The target is 2-amino-4-hydroxy-6-hydroxymethyldihydropteridine pyrophosphokinase from Planctomycetaceae.

Target sequence: MLPPSKNRAFLSLGSNIEPDQNLRRAVELLQAYGDVVAVSSAWQSAPVGDTDQANFINAAVLLETPLSAEELKQTAMAQIETDLKRVRDPQNKNAARTIDLDLSLFNDDVLVLDGRTIPDEDILKRPFVAIPLAELEPGYLHPMEKVTLEEIAQRFTLSEWGMVRDVEITLE

Starting minibinder, 63 residues: MSLREEIYRLAREIGRQIEEEGIDGASQNLLDPAFLERVKDKSPEVARRLEELRRKVEEYRRQ

Every structure here is predicted, and every verdict on binding is computed from those structures rather than measured.

## Trial 1: Two aromatics and a proline

What does Y8F/L30P/Y60W do to the starting binder? It is predicted to be severely damaging, and the variant cannot be placed reliably on the target.

In the starting design, binder Y8 rests against target T117, E121, L124 and M144, while binder Y60 hydrogen-bonds to target E145. Binder L30 forms a backbone-to-backbone hydrogen bond with target V110. Proline lacks an amide hydrogen and restricts the backbone, so it may disrupt that pairing, though either aromatic swap could also contribute.

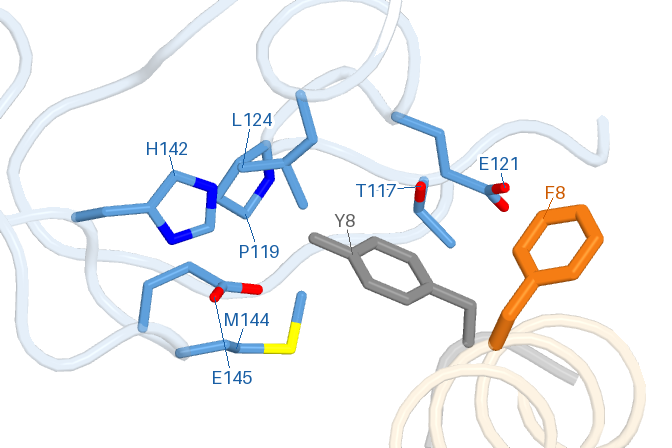
Y8F laid onto the earlier pose, with the old side chain gray, the new one orange and target residues, including T117, E121 and M144, blue. These views use one predicted model apiece and draw its polar contacts as dashes; the text goes by what most predictions agree on, which may be fewer bonds.

## Trial 2: Histidine and tryptophan

How does L31H/Y60W fare? Computed binding goes down sharply, with no dependable bound arrangement.

Binder loop residue L31 originally makes a nonpolar contact with target V110, which the more polar histidine may suit poorly. Tryptophan adds bulk where Y60, on binder helix 3, meets target M144 and E145. Y60W features in both losses so far, but never alone.

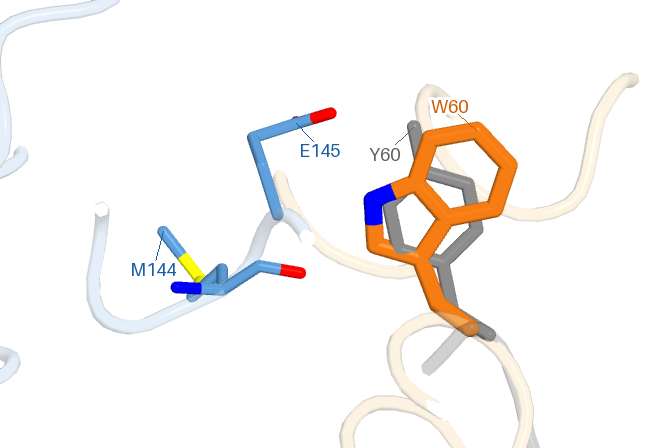
Y60W laid onto the earlier pose, beside target M144 and E145.

## Trial 3: An acid in helix 1

What follows from Y8E/Q28V/N29F? These swaps are expected to reduce affinity greatly, and the binder's placement becomes uncertain.

Glutamate at binder position 8 would put a negative charge near target E121. Phenylalanine cannot reproduce the side-chain hydrogen bonding of binder N29, which links to target D109 and the backbone of V110. Either seems a likelier cause than replacing binder Q28, which only grazes the target.

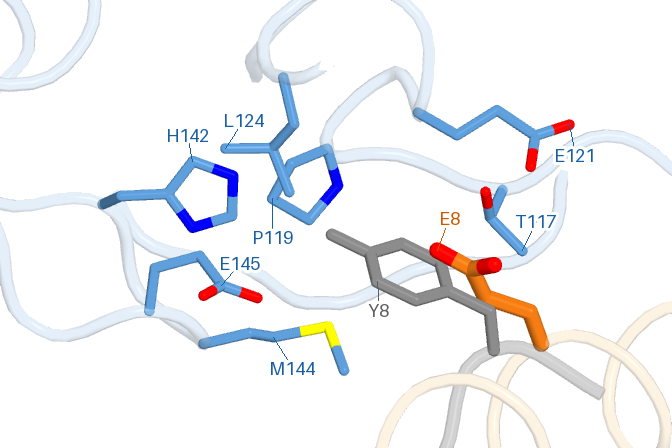
Y8E among target T117, E121, L124 and M144.

## Trial 4: Isoleucine and methionine

Does A11I/R62M change the picture? It is predicted to be tolerated, with about the same binding, so the starting design remains the current lead.

Binder A11, on helix 1, only brushes target V112 and T117, whereas isoleucine settles against target V110, T117 and M144. That gain may be offset as binder Y8 leaves target L124 and binder V57 leaves target M144. Binder position 62 has no lasting contact in either form.

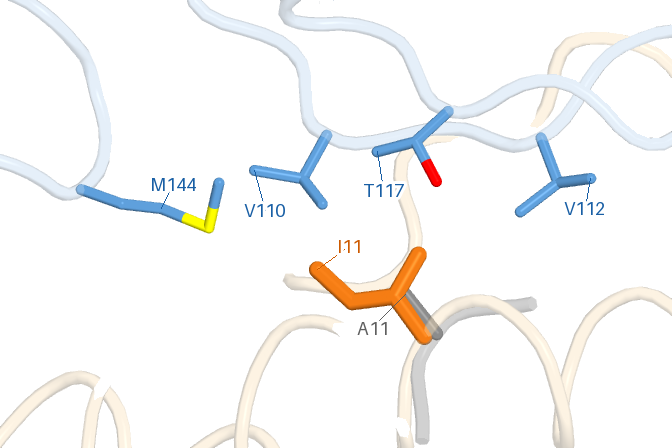
A11I facing target V110, V112, T117 and M144.

## Trial 5: Neighbors along helix 1

What happens with Y8L/A11M? Computed binding goes up, and this variant becomes the current lead.

Binder L8 keeps the contacts with target T117 and E121 but gives up L124 and M144. Binder M11 spreads over target V110, V112 and T117, and binder L30 gains target L111. A flexible, nonpolar methionine plausibly fills space that alanine leaves empty, although the two swaps cannot be credited separately. The gain comes despite a lost hydrogen bond from binder S27 to the backbone of target E70.

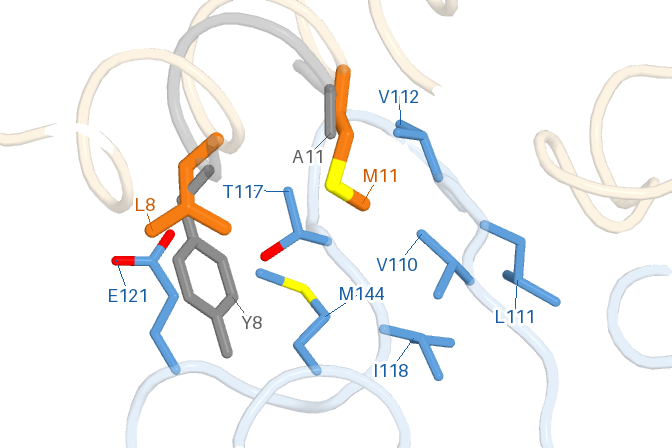
Y8L/A11M beside target V110, V112, T117 and E121.

## Trial 6: Leucine at position 60

What is the effect of Y60L alone? It is expected to enhance affinity, and it joins Y8L/A11M in the current lead.

Leucine still lies against target M144 and E145, without tyrosine's hydrogen bond to E145. Meanwhile, binder M11 and V57 both come into contact with target M144. The smaller side chain may let the helices close around that methionine, outweighing the lost bond.

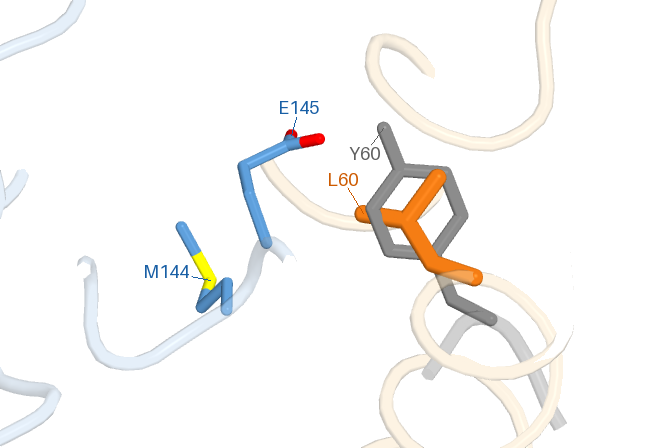
Y60L next to target M144 and E145.

## Trial 7: Positions 11 and 12

How does M11W/R12L compare? The pair is predicted to be damaging and is not kept.

Binder W11 extends methionine's reach to target L111, I118 and P119, hydrogen-bonding to the L111 backbone. However, replacing binder R12 removes its salt bridge with target E121. Binder L8 also parts from target T117, and binder L60 from target M144 and E145. The lost charge pair, displacement by the bulky ring, or both could explain the result.

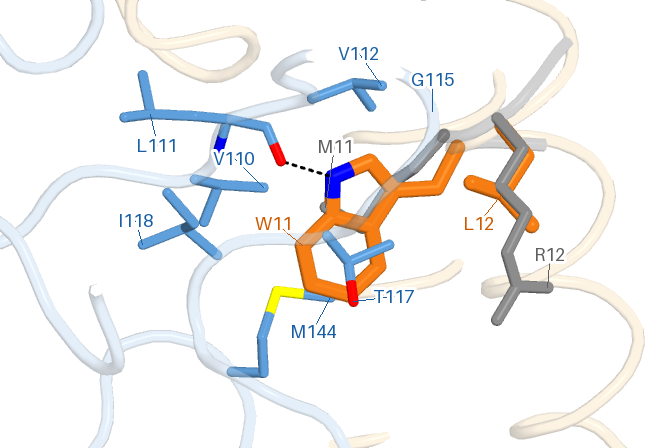
M11W/R12L near target V110, L111, T117 and I118.

## Trial 8: Tyrosine and isoleucine

What comes of L8Y/Q28I? Computed binding holds about level, and the current lead stays.

The restored binder Y8 reaches target M144 again, as does neighboring I7. Against that, binder L60 loses target M144 and binder L30 loses its packing against target V110, so the changes may cancel. Binder position 28 only skims target V110 and L111 with either side chain.

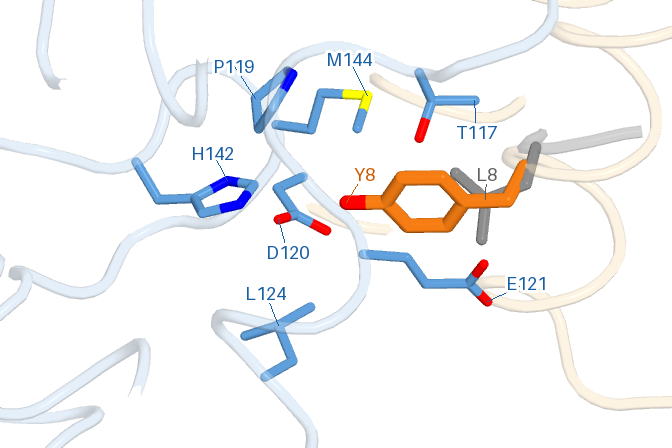
L8Y among target T117, E121 and M144.

## Trial 9: The loop and helix 3

What does A26L/N29E/V57A bring? It is expected to reduce affinity steeply, and no trustworthy complex emerges.

Binder N29 hydrogen-bonds to target D109, so glutamate there would plausibly be repelled. Alanine shortens binder V57, which touches target M144, and leucine enlarges binder A26 at the edge of target E70. Any of these could contribute.

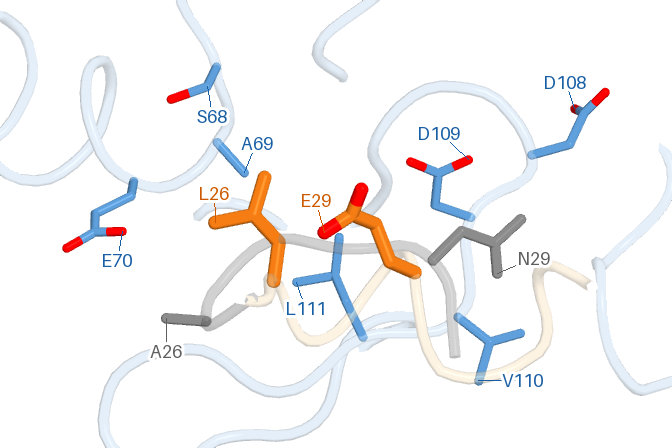
N29E/A26L laid onto the earlier pose, near target E70, D109 and V110.

## Trial 10: Threonine at position 31

Does L31T matter? On its own, it is predicted to be damaging.

Both side chains touch target V110, so the list of partners does not explain the loss. Threonine is shorter and more polar, and it probably covers the valine less well than leucine does.

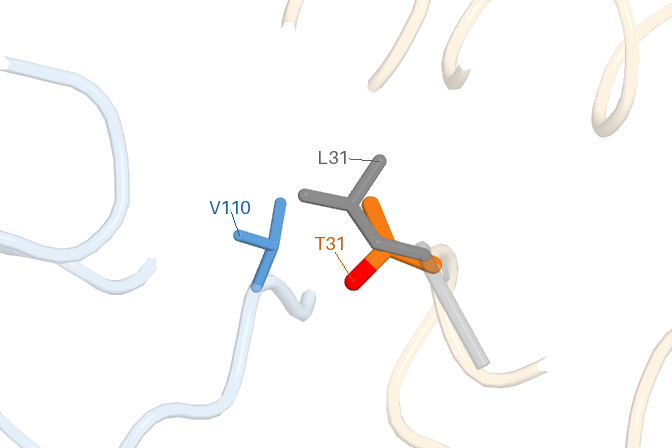
L31T against target V110.

## Trial 11: Two polar positions

Where does R12E/N29S take the design? Computed binding goes down, so neither swap is carried forward.

Reversing the charge of binder R12 removes the salt bridge to target E121 and leaves only slight contact with target V112 and T117. Binder S29 retains the hydrogen bond to the target V110 backbone but loses the one to target D109. Both swaps thus give up bonds to acidic side chains, a plausible cause, and binder L60 also slips off target M144.

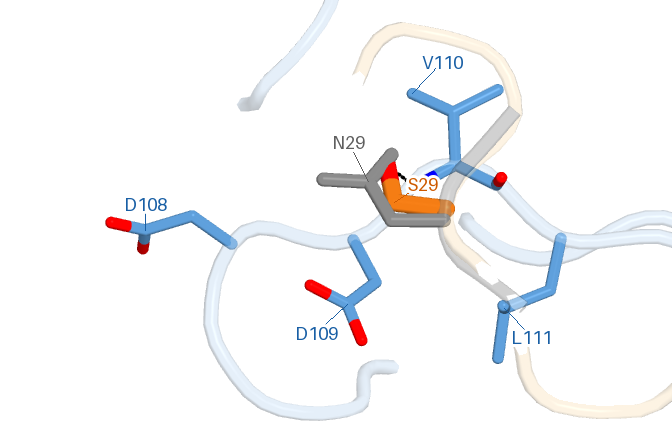
N29S beside target D108, D109, V110 and L111.

## Trial 12: Glycine and serine

And what of M11G/N29S? This combination is predicted to be highly damaging, leaving the binding geometry unresolved.

Glycine removes the binder side chain that spans target V110, V112, T117 and M144, and it tends to destabilize helices. N29S also appears in the milder loss of trial 11, which casts suspicion on M11G without isolating it.

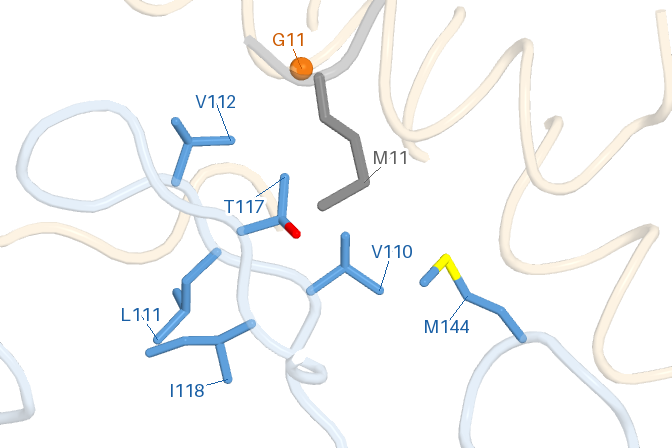
M11G facing target V110, V112, T117 and M144.

## Trial 13: Positions 8, 18 and 32

How does L8Y/I18M/D32S turn out? It is predicted to be advantageous, and all three swaps enter the current lead.

As in trial 8, binder Y8 and I7 gain target M144 while binder L60 loses it. Binder M18 just reaches target V112, where isoleucine has no steady contact, and binder position 32 has no stable partner before or after. Binder A26 now rests against target E70, though binder D24 also approaches that like charge. A subtle repositioning of the loop may help, but no single swap can claim the gain.

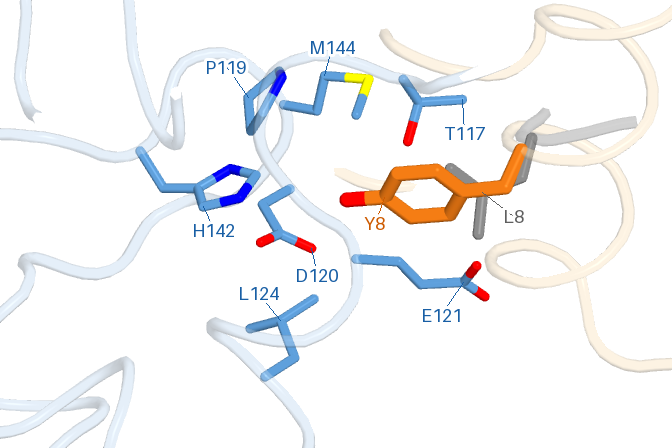
L8Y with target T117, P119, E121 and M144.

## Trial 14: Isoleucine at position 28

What does Q28I do by itself? It is predicted to be tolerated, with no clear change, and is not adopted.

Either side chain makes only glancing contact with target V110 and L111, so this position seems to contribute little. That suggests L8Y is also roughly neutral in trial 8, and that the gain in trial 13 depends on its companions.

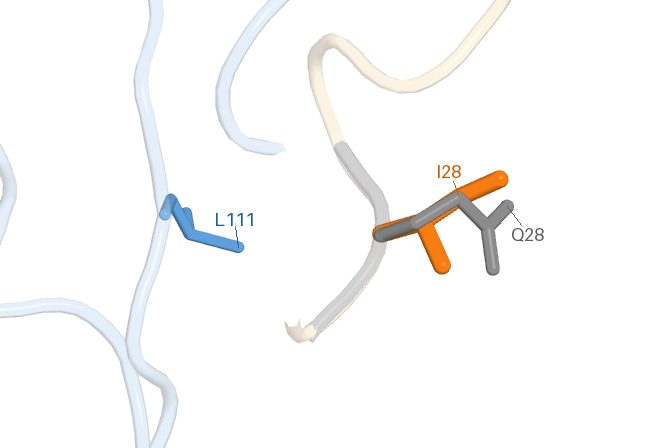
Q28I near target L111.

## Trial 15: Positions 26 and 57

What results from A26I/V57M? Computed binding goes down by a wide margin.

Binder I26 still meets target E70, and binder M57 still meets target M144. Elsewhere, packing is lost between binder L30 and target V110 and between binder L60 and target E145, while binder R4 and R61 gain packing against target E145 and K146, respectively. The larger side chains may wedge the interface out of position, though the contacts hardly explain so large a drop.

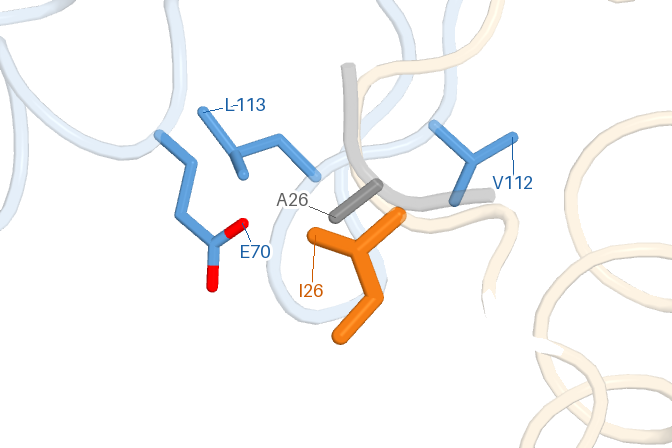
A26I beside target E70, V112 and L113.

## Trial 16: Valine and leucine

How does the current lead respond to R4V/V57L? The swaps are expected to reduce affinity and are dropped.

Binder R4 lies along target L124 and forms a salt bridge with target E145, whereas the short, uncharged valine scarcely reaches either. Binder L57 keeps target M144, but binder L60 loses target E145, as it does in trial 15. The missing salt bridge is a plausible cause, and extra bulk at position 57 may add to it.

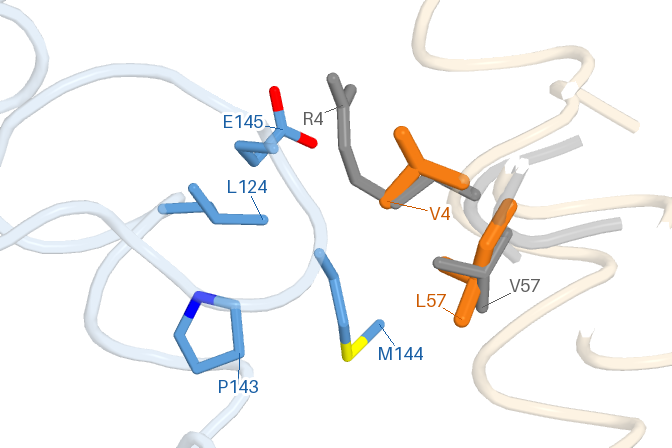
R4V/V57L near target L124, P143, M144 and E145.

## Trial 17: Tyrosine and methionine

What is the outcome of M11Y/L31M? It is predicted to be strongly damaging.

Binder Y11 adds hydrogen bonds to the backbones of target L111 and I118, and binder M31 still touches target V110. Other bonds appear too, yet binder R4, I7 and Y8 lose their packing against target L124, M144 and T117, respectively. As with tryptophan, a large ring at position 11 may gain local contacts by displacing helix 1, although L31M could share the blame.

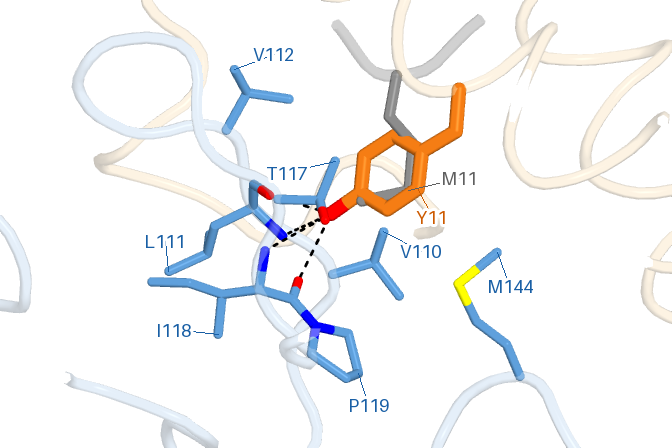
M11Y among target V110, L111, T117, I118 and M144.

## What the target favors

The best design is the one from trial 13, with predicted binding far better than the start. It carries A11M/I18M/D32S/Y60L, with position 8 back at tyrosine.

Final sequence: MSLREEIYRLMREIGRQMEEEGIDGASQNLLSPAFLERVKDKSPEVARRLEELRRKVEELRRQ

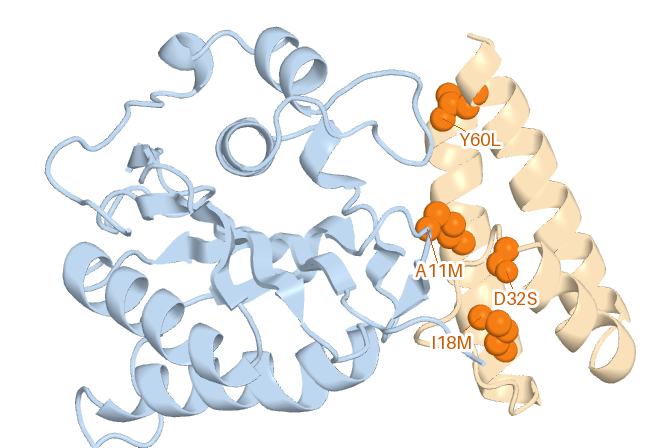
The final complex, with the target pale blue, the binder pale orange and side chains that differ from the start as orange spheres.

The predictions favor nonpolar cover for target V110, T117 and M144. On the binder, that means flexible methionine at 11, tyrosine or leucine at 8, and leucine at 31, supported by I7 and a compact V57. Leucine is preferred to tyrosine at 60.

Around this patch, they favor partners for the target's acids: binder R4 for target E145, binder R12 for target E121, and binder N29 for target D109. The best model also engages the target backbone, with binder N29 and L30 bonding to V110, binder S27 to E70, and binder R61 to P143.

The predictions disfavor threonine at binder position 31. With less certainty, since these swaps come in combinations, they also argue against glycine or large rings at 11, acids at 8, 12 or 29, proline at 30, tryptophan at 60, and added bulk at 26 or 57. Extra contacts at one position do not ensure better computed binding when the surrounding fit is disturbed.